Interviewer: Let's open on the surface this binder covers. The target is a polymerase nucleotidyl transferase domain-containing protein from a Thorarchaeota archaeon, and the binder is an antibody Fv, a heavy chain (H:) paired with a light chain (L:).
Target sequence: MSFLQEYREQCRKREDQLRSELKRIVNELVALGAKKVILFGSLVTGDIRPWSDIDLLVILPDDTNSKQWRDRMNDAVVRRVACDILIFNERELEADLPVSIFLREVVSRGEVLYEQ
Starting design: VH: QVQLVQSGAEVKKPGSSVKVSCKASGYIFPFSHAHWVRQAPGQGLEWIGWIKPIVDIIEYNEKFKGKATITADESTNTAYMELSSLRSEDTAVYYCARINYKRGESYWGQGTLVTVSS VL: DIQMTQSPSTLSASVGDRVTITCRSSQSLKGLFEPERLEWYQQKPGKAPKLLIYKVSNLQSGVPARFSGSGSGTEFTLTISSLQPDDFATYYCFQNRFPPSTFGQGTKVEVK

Predicted complex (target, then binder):
């Protein structure tokens, strides 16, 4: 097996691992009260590497404290792969969207996996 | 090219159930939703619900909760909808569709006629 | 639930006519920096619906340029600039922003 063949198999295995984990994590985030979950990064673009992680934007109701919710998530949700989970309540997101090109790209180009 | 093939027409008696399948072939963007839509004879299109197969999340039109059960099998790239407690009012063509609004993806099956008659 | 109301319900037209169909939603489809999830479908008898326009104004691949979409918020329009024989069909708007997703009641475009 050539180095390139072995590398491609690792990328395919990583993608399968990330998709399986994505399903589990999103369902757990929804059970914790997430209002909207948006996937961004390599799983959306299809550029999967052996070190790729899950990239999520979680949007909470206005009256939910995002820092306290993150603490509950960290306690309750087991992460079996690397995950970059951004957490905003609606008010925080509304305040940051006008001034963050990155967040606007996530919202406009990301894949909505759940929304109330 | 992407093709959605639905199971064949069904003639059913009131009180029975039916399970309609929708198999996709070709490449489907993994974030498309699998929608179910019905059209009664001479009527418009009516949304039943959807499943997003990659995360197994399901939404129903309240009108069809308890009537329709939507599932998917990722290993066979097939979506299913089961209709229970059939009545004559359930006579319609049932469509499946794979839709991603951001990418303009909209692939529809050929439709499955379900006829409920006593 | 969002109601999608199309007008007119039936439209009689001749080849070459400019045809305009409107669709109103009971609630704004605007999101903060998000595309509006408004689509237009064409359906002929015995056939599945065919997507024409997505995200209000994006023409689907393979759809003739005589079709265009416009609008924002609660009011949306499908325009056929010069009606062709192939365009006699029923047209539906569709919103996919708020569950339950909803179709308009349809607009039948028929030969005058």
């Amino acid at each position: 097996m050539s180095f390139l063949q072995e590398y491609r198999e690792q990328c395919r295995k990583r993608e399968d691992q990330l998709r399986s984990e994505l399903k589990r994590i999103v369902n757990e985030l929804v059970a914790l009260g997430a209002k909207k979950v948006i996937l961004f990064g390599s799983l959306v673009t299809g550029d999967i590497r052996p070190w790729s992680d899950i990239d999520l934007l979680v949007i909470l109701p206005d009256d939910t404290n995002s820092k306290q919710w993150r603490d509950r998530m960290n306690d309750a949700v087991v992460r079996r792969v690397a995950c970059d989970i951004l957490i905003f309540n609606e008010r925080e997101l509304e305040a940051d969207l006008p001034v963050s090109i990155f967040l606007r790209e996530v919202v406009s180009r990301g894949e909505v996996l759940y929304e109330q | 090219q992407v093709q959605l093939v639905q199971s064949g027409a069904e003639v059913k008696k009131p009180g029975s159930s039916v399970k309609v399948s929708c198999k996709a072939s070709g490449y489907i963007f993994p974030f498309s939703h699998a929608h179910w839509v019905r059209q009664a004879p001479g009527q418009g299109l009516e949304w039943i619900g959807w499943i997003k197969p990659i995360v197994d999340i399901i939404e129903y039109n309240e009108k069809f909760k308890g009537k329709a059960t939507i599932t998917a099998d990722e290993s066979t790239n097939t979506a299913y909808m089961e209709l229970s407690s059939l009545r004559s009012e359930d006579t319609a063509v049932y469509y499946c569709a794979r839709i991603n609004y951001k990418r303009g993806e909209s692939y529809w099956g050929q439709g499955t006629l379900v006829t409920v008659s006593s | 639930d969002i109601q999608m109301t199309q007008s007119p319900s039936t439209l009689s037209a001749s080849v070459g006519d400019r045809v305009t169909i409107t669709c109103r939603s009971s609630q704004s489809l605007k999101g903060l920096f998000e595309p509006e999830r408004l689509e237009w479908y064409q359906q002929k008898p015995g056939k599945a619906p065919k997507l024409l326009i997505y995200k209000v104004s994006n023409l689907q691949s393979g759809v003739p340029a005589r079709f265009s979409g416009s609008g924002s918020g609660t009011e949306f329009t499908l325009t056929i600039s010069s009606l062709q024989p192939d365009d006699f069909a029923t047209y539906y708007c569709f919103q996919n922003r708020f569950p339950p997703s909803t179709f308009g009641q349809g607009t039948k475009v028929e030969v005058k």
What does the antibody meet there?

Designer: A mixed surface. The target's strand residues Glu111 to Glu115 run through it, with Lys36 and Leu39 on neighbouring strands. Helices add greasy side chains such as Leu22, Val26, Leu43 and Val44, the basic Arg19 and Lys23, and an acidic stretch around Glu90 and Glu94. Binding has not been measured: the structures and the effects we discuss are all output from a structure prediction model. Residues are numbered sequentially along each chain, not by an antibody scheme.

Interviewer: The first mutant has one replacement, H:I54Q, in the second heavy-chain loop. H:Ile54 rests against the target's Arg19. Would H:I54Q help or hurt the interaction with the target?

Designer: Hurt, and badly, according to the prediction. The model finds no dependable placement for H:Gln54, so there are no new contacts to read. My inference is that a polar side chain suits this spot poorly where a greasy one sat. The starting design stands.

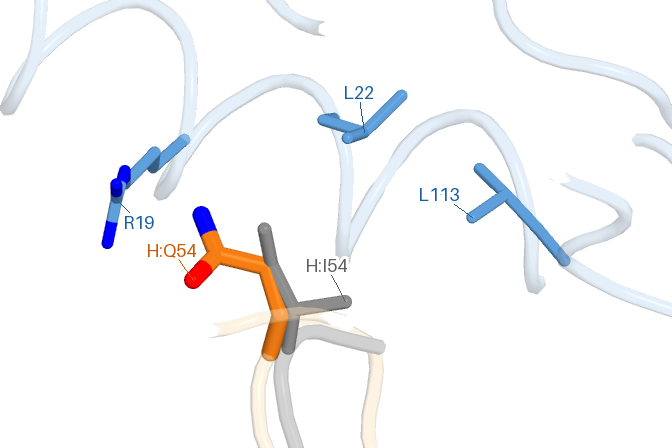
H:I54Q laid onto the earlier design's pose, with the old side chain in gray, the new one in orange and the target's Arg19, Leu22 and Leu113 in blue. Here and below, any dashes link polar atoms that lie close in one sampled model; the text counts only contacts that most of the models share.

Interviewer: The next mutant combines H:I54V, H:K102R, L:L32R and L:S101L. H:Ile54 still sits on Arg19. The side chain of H:Lys102, in the third heavy-chain loop, hydrogen-bonds to the target's backbone at Val107, Ser108 and Gly110. L:Leu32, in the first light-chain loop, lies against Glu94 and Leu97, and L:Ser101 has no lasting contact. I'd be much obliged if you could tell me whether this set improves the affinity of the binder for the target.

Designer: Yes, predicted affinity improves, and all four replacements are carried forward. H:Val54 now packs on the target's Val26 and Leu113, and H:Arg102 keeps the backbone hydrogen bonds. L:Arg32 forms salt bridges with Asp62, Glu90 and Glu94, while L:Leu101 still touches nothing steadily. The new charge pairing is a plausible reason, but the four arrive together, so none can be credited alone.

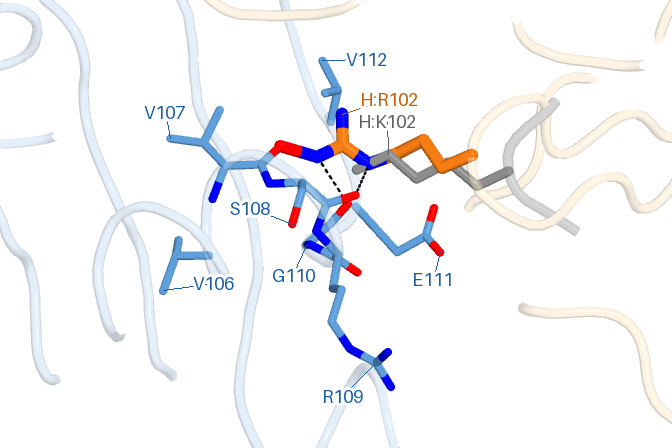
H:K102R beside the target's Val107, Ser108, Gly110 and Glu111.

Interviewer: Now L:E34D, also in the first light-chain loop. L:Glu34 makes a salt bridge with the target's Lys36, though it also sits near Glu115, which carries the same charge. Would you kindly tell me whether the L:E34D variant is a gain or a loss for binding, in your view?

Designer: Seemingly neither; the prediction calls it a wash, and L:Glu34 stays. L:Asp34 keeps both the salt bridge and the unfavourable neighbour. The likely reason is that the negative charge is preserved.

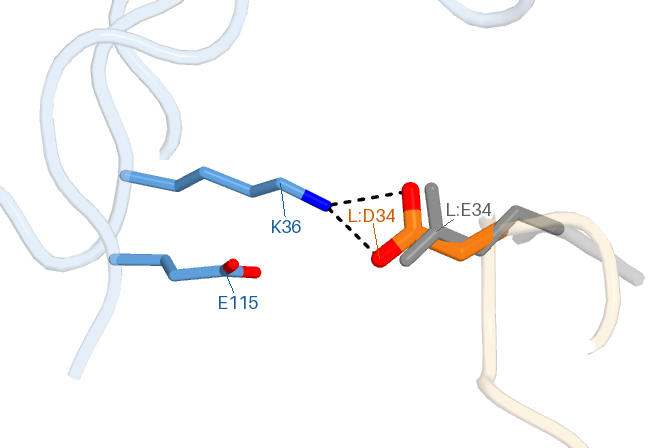
L:E34D beside the target's Lys36 and Glu115.

Interviewer: The next mutant pairs H:R102S with L:R32H. H:Arg102 holds the backbone at Val107, Ser108 and Gly110, and L:Arg32 has its salt bridges with Asp62, Glu90 and Glu94. What's the verdict on H:R102S with L:R32H?

Designer: Unfavourable, with much weaker predicted binding; neither replacement is kept. The model can't place either new side chain with confidence. Serine is short and uncharged, and histidine is a weaker positive partner for acids, so both losses could matter. The pair doesn't say which matters more.

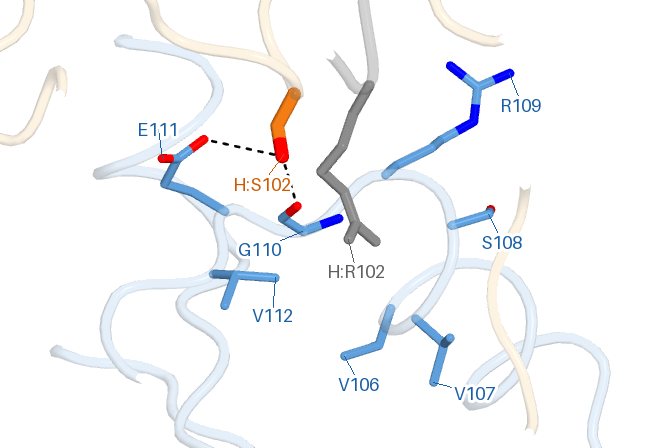
H:R102S beside the target's Val107, Ser108, Gly110 and Glu111.

Interviewer: Next come H:Y101F and L:F33L. H:Tyr101 only grazes the target's Val112, while L:Phe33 lies across Glu90, Leu93, Glu94 and Leu97. True or false: this variant binds the target less tightly than the best design so far does.

Designer: True; it is predicted to bind less tightly, so the design is unchanged. H:Phe101 has no steady contact, and L:Leu33 keeps Leu93, Glu94 and Leu97 but loses Glu90. The smaller side chain at L:33 may cover less of the helix, though the two replacements can't be separated.

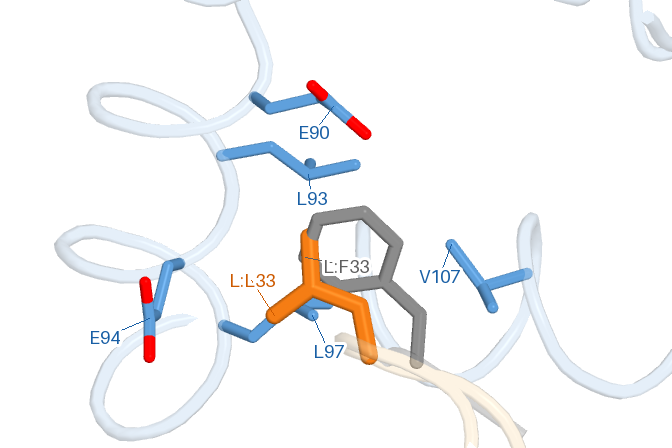
L:F33L beside the target's Glu90, Leu93, Glu94 and Leu97.

Interviewer: Then H:F29D with L:P99K. H:Phe29, in the first heavy-chain loop, packs on the target's Glu111. L:Pro99, in the third light-chain loop, has no steady contact. Would you expect the pair to loosen this binder's hold on the target?

Designer: No, the model expects a tighter hold, and both replacements are carried forward. L:Lys99 gains a side-chain hydrogen bond to the backbone of Glu115, which may help. H:Asp29, oddly, ends up near Glu111, like charge facing like. The contacts don't explain why that is tolerated, and the pair leaves the credit unassigned.

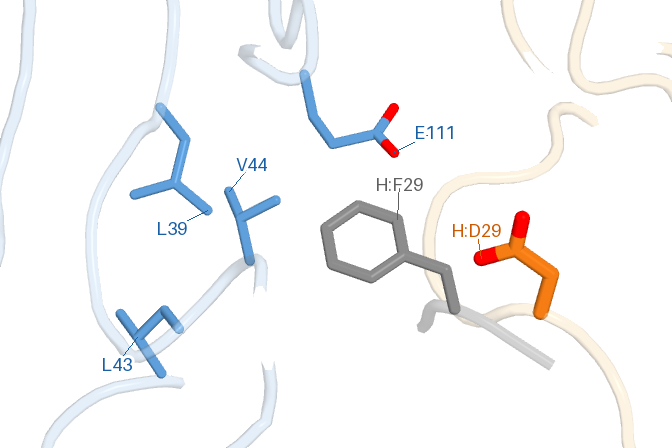
H:F29D beside the target's Leu39, Leu43, Val44 and Glu111.

Interviewer: Back to L:Glu34, still bridged to Lys36 and still close to Glu115. Would L:E34L help or hurt the interaction with the target?

Designer: Hurt, by the prediction, and L:Glu34 remains. L:Leu34 makes only slight contact with Lys36, Val107, Val112 and Glu115. This is a lone replacement, so the inference is fairly direct: without a negative charge, nothing here answers Lys36.

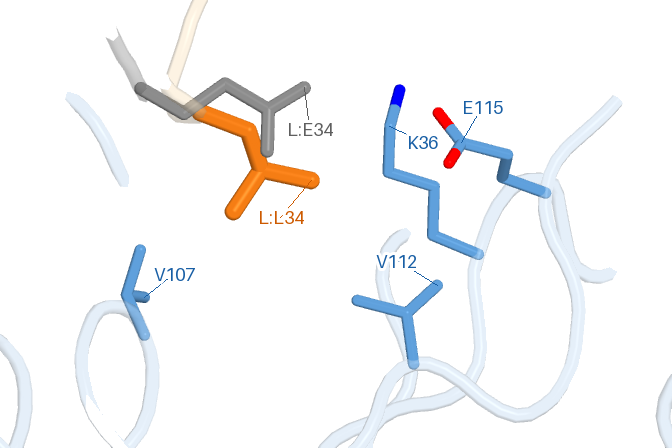
L:E34L beside the target's Lys36, Val107, Val112 and Glu115.

Interviewer: The next mutant has H:I57A and L:F33V. H:Ile57, in the second heavy-chain loop, packs on the target's Tyr114, and L:Phe33 covers Glu90, Leu93, Glu94 and Leu97. I'd be much obliged if you could tell me whether the pair improves the affinity of this binder for the target.

Designer: No, predicted affinity drops a long way, and neither is adopted. H:Ala57 no longer reaches the target steadily, and L:Val33 loses Glu90. Both side chains shrink, which probably costs packing, but the shares can't be divided.

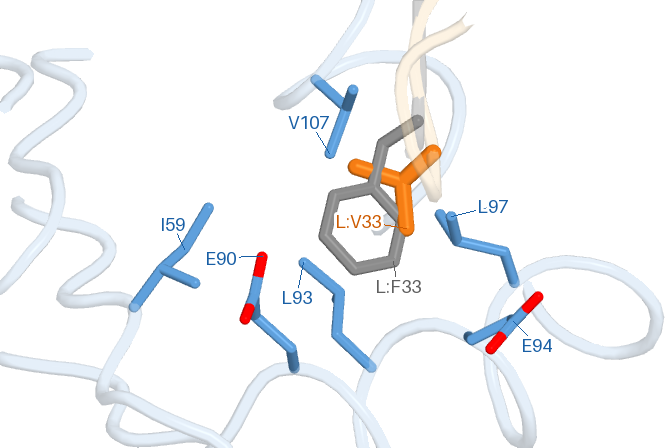
L:F33V beside the target's Glu90, Leu93, Glu94 and Leu97.

Interviewer: Now H:K52L, in the same heavy-chain loop. In the best design so far, H:Lys52 has only slight contact with the target's Leu113, Tyr114 and Glu115. Would you kindly tell me whether the H:K52L variant is a gain or a loss for binding, in your view?

Designer: Seemingly a gain, on the prediction, and H:Leu52 is carried forward. It packs firmly on Leu113, and greasy against greasy is the likely reason. The gain comes even though a salt bridge between H:Glu74 and the target's Lys23 disappears.

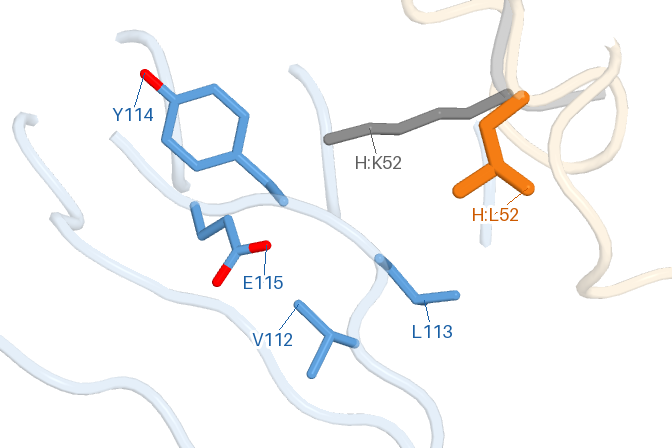
H:K52L beside the target's Val112, Leu113, Tyr114 and Glu115.

Interviewer: A mutant with four replacements: H:F31H, H:I57S, H:R102D and L:F33R. H:Phe31, in the first heavy-chain loop, packs on the target's Leu39, Leu43, Val44, Glu111 and Leu113. H:Ile57 is on Tyr114, H:Arg102 on the backbone from Val107 to Gly110, and L:Phe33 on the helix from Glu90 to Leu97. What's the verdict?

Designer: Unfavourable, with far weaker predicted binding, so all four are dropped. None of the new side chains gets a trustworthy placement. Three greasy residues turn polar or charged and one positive charge turns negative, any of which could do harm; the mutant can't rank them.

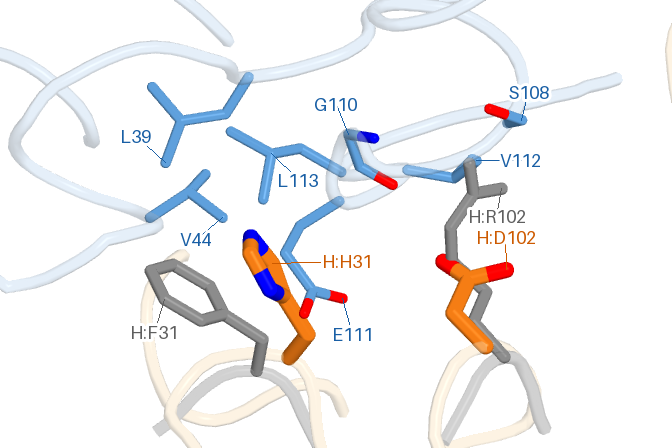
H:F31H and H:R102D laid onto the earlier design's pose, beside the target's Leu39, Val44, Ser108, Gly110 and Glu111.

Interviewer: Next, H:L52I with L:F33L. H:Leu52 packs on Leu113, and L:Phe33 on Glu90, Leu93, Glu94 and Leu97. True or false: this variant binds the target less tightly than the best design so far does.

Designer: True; it is predicted to bind much less tightly, and the design stays put. H:Ile52 still packs on Leu113, while L:Leu33 gives up Leu97. L:Arg32 also loses its salt bridge with Glu90. Reduced packing at L:33 may contribute, but these contacts hardly account for so large a drop.

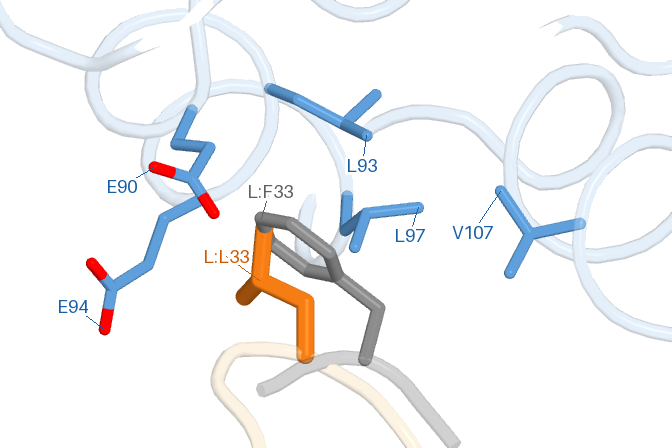
L:F33L beside the target's Glu90, Leu93, Glu94 and Leu97.

Interviewer: Another foursome: H:F31Y, H:L52E, H:N100Y and H:Y101S. H:Phe31 and H:Leu52 have the greasy contacts we've described, H:Asn100 hydrogen-bonds to the target's Glu111, and H:Tyr101 grazes Val112. Would you expect this to loosen the binder's hold on the target?

Designer: Yes, the model expects it to loosen a great deal, and none is kept. H:Tyr31 loses Val44 but hydrogen-bonds to the backbone of Leu43. H:Glu52 still lies on Leu113, H:Tyr100 keeps its bond to Glu111, and H:Ser101 touches nothing steadily. A charged glutamate against leucine is one likely fault, though not an isolated one.

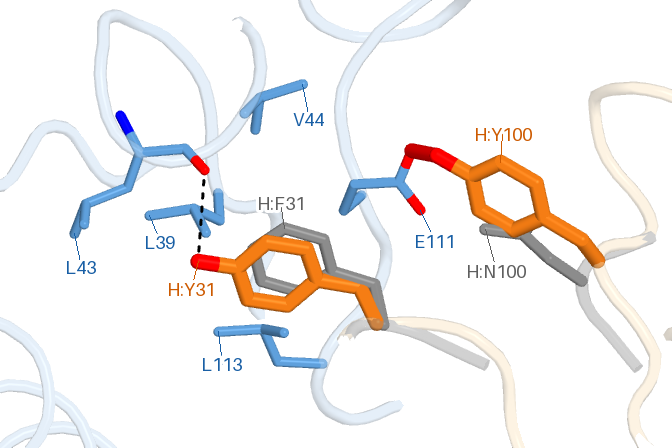
H:F31Y and H:N100Y beside the target's Leu39, Leu43, Val44, Glu111 and Leu113.

Interviewer: H:F31H now comes alone, with H:Phe31 still resting on Leu39, Leu43, Val44, Glu111 and Leu113. Would it help or hurt the interaction with the target?

Designer: Hurt, by the prediction, so H:Phe31 stays. H:His31 keeps only Leu39 and Glu111. Histidine is smaller and more polar than phenylalanine, which probably suits this greasy pocket less well.

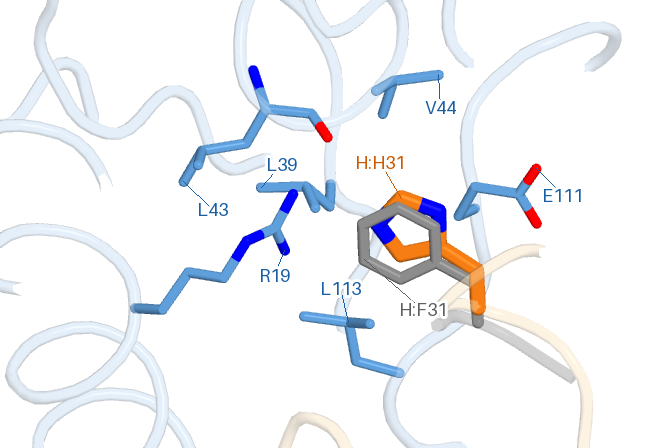
H:F31H beside the target's Leu39, Leu43, Val44, Glu111 and Leu113.

Interviewer: Then H:D56K, L:F33H, L:E34Y and L:R97Y together. H:Asp56 packs on the target's Lys23, L:Phe33 on its helix, and L:Glu34 bridges to Lys36. L:Arg97 forms a salt bridge with Glu115 and hydrogen-bonds to the backbone of Gln116. I'd be much obliged if you could tell me whether this set improves the affinity of the binder for the target.

Designer: No, predicted affinity falls far, and the set is discarded. The model gives no reliable position for any of the four. Charges that matched the target are removed or, at H:56, reversed, which is a likely cause, but blame can't be assigned to one residue.

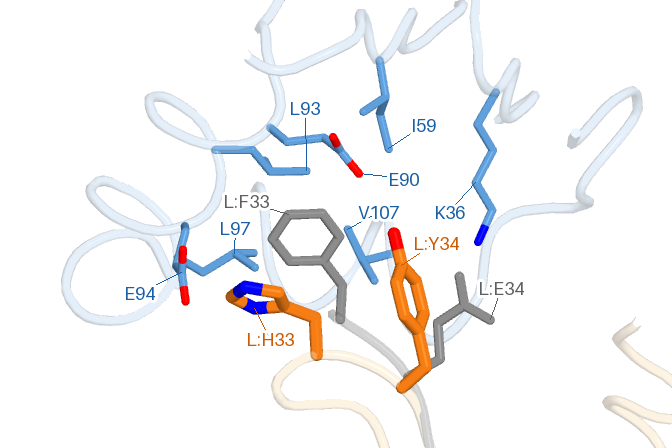
L:F33H and L:E34Y laid onto the earlier design's pose, beside the target's Lys36, Glu90, Leu93, Glu94 and Leu97.

Interviewer: H:R102K puts back the starting lysine. H:Arg102 is bonded to the backbone of Val107, Ser108 and Gly110. Would you kindly tell me whether the variant is a gain or a loss for binding, in your view?

Designer: Seemingly neither; predicted binding is about level, and H:Arg102 stays. H:Lys102 keeps the bonds to Val107 and Gly110 and packs on Ser108. Both side chains are long and positive, which probably explains the tie.

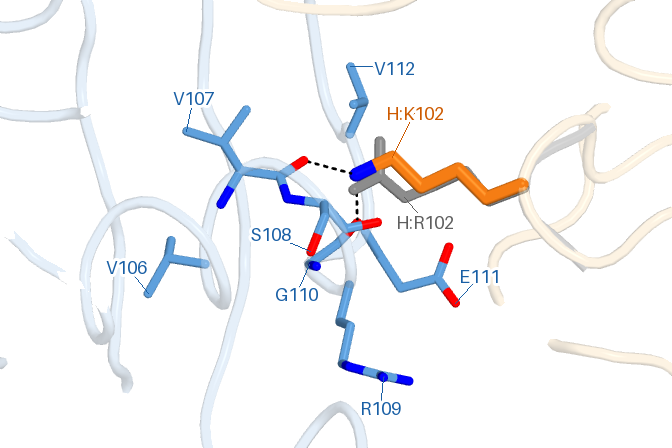
H:R102K beside the target's Val107, Ser108, Gly110 and Glu111.

Interviewer: And H:N100D, where H:Asn100 hydrogen-bonds to the target's Glu111. What's the verdict on H:N100D?

Designer: Unfavourable, with weaker predicted binding; H:Asn100 is retained. H:Asp100 sets a negative charge near Glu111, and the hydrogen bond is gone. Repulsion is the likely reason.

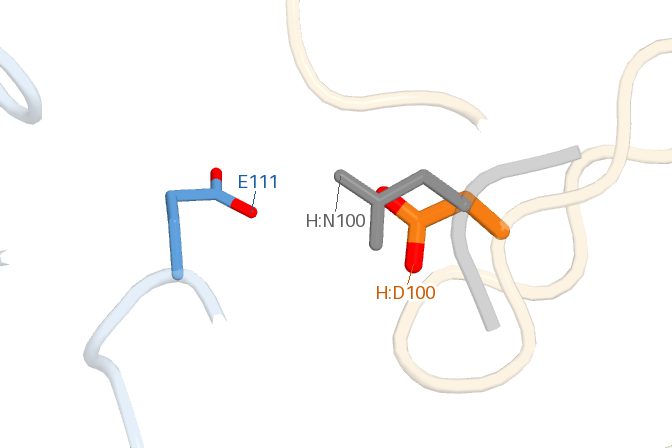
H:N100D beside the target's Glu111.

Interviewer: So which design comes out on top?

Designer: The one with H:F29D, H:K52L, H:I54V, H:K102R, L:L32R, L:P99K and L:S101L, predicted to be far better than the start.
Final design: VH: QVQLVQSGAEVKKPGSSVKVSCKASGYIDPFSHAHWVRQAPGQGLEWIGWILPVVDIIEYNEKFKGKATITADESTNTAYMELSSLRSEDTAVYYCARINYRRGESYWGQGTLVTVSS VL: DIQMTQSPSTLSASVGDRVTITCRSSQSLKGRFEPERLEWYQQKPGKAPKLLIYKVSNLQSGVPARFSGSGSGTEFTLTISSLQPDDFATYYCFQNRFKPLTFGQGTKVEVK

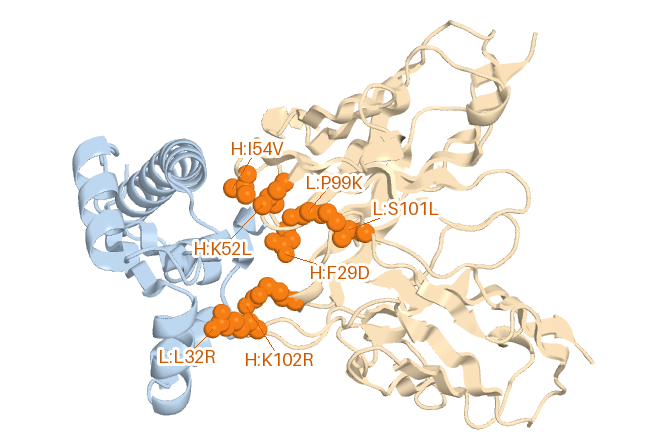
The whole final complex, with the target in pale blue, the binder in pale orange and the side chains that differ from the start as orange spheres.

Interviewer: What does this target want from a binder?

Designer: The predictions favour grease in the middle and matched charge around it. H:31 wants phenylalanine, since histidine alone weakens the predicted hold. H:52 favours leucine over lysine against Leu113. H:54 seems to want a greasy side chain, not glutamine. H:57 and L:33 probably want to keep isoleucine and phenylalanine, but every change there came with others.

For charge, H:102 accepts lysine or arginine equally, and serine or aspartate appears only in mutants that fare badly. L:34 needs an acid for Lys36; aspartate serves as well as glutamate, and leucine does not. L:32 and L:99 look suited to positive side chains, near the acidic helix and Glu115 respectively, though neither gain was isolated. L:Arg97 also pairs with Glu115, and it was replaced only within a group. H:100 should stay neutral, because aspartate there faces Glu111.

Avoid, then, polar side chains in the greasy centre, and negative charge at H:100. H:Asp29 is a caution against making that a blanket rule: it sits near Glu111 too, yet came in with a predicted gain.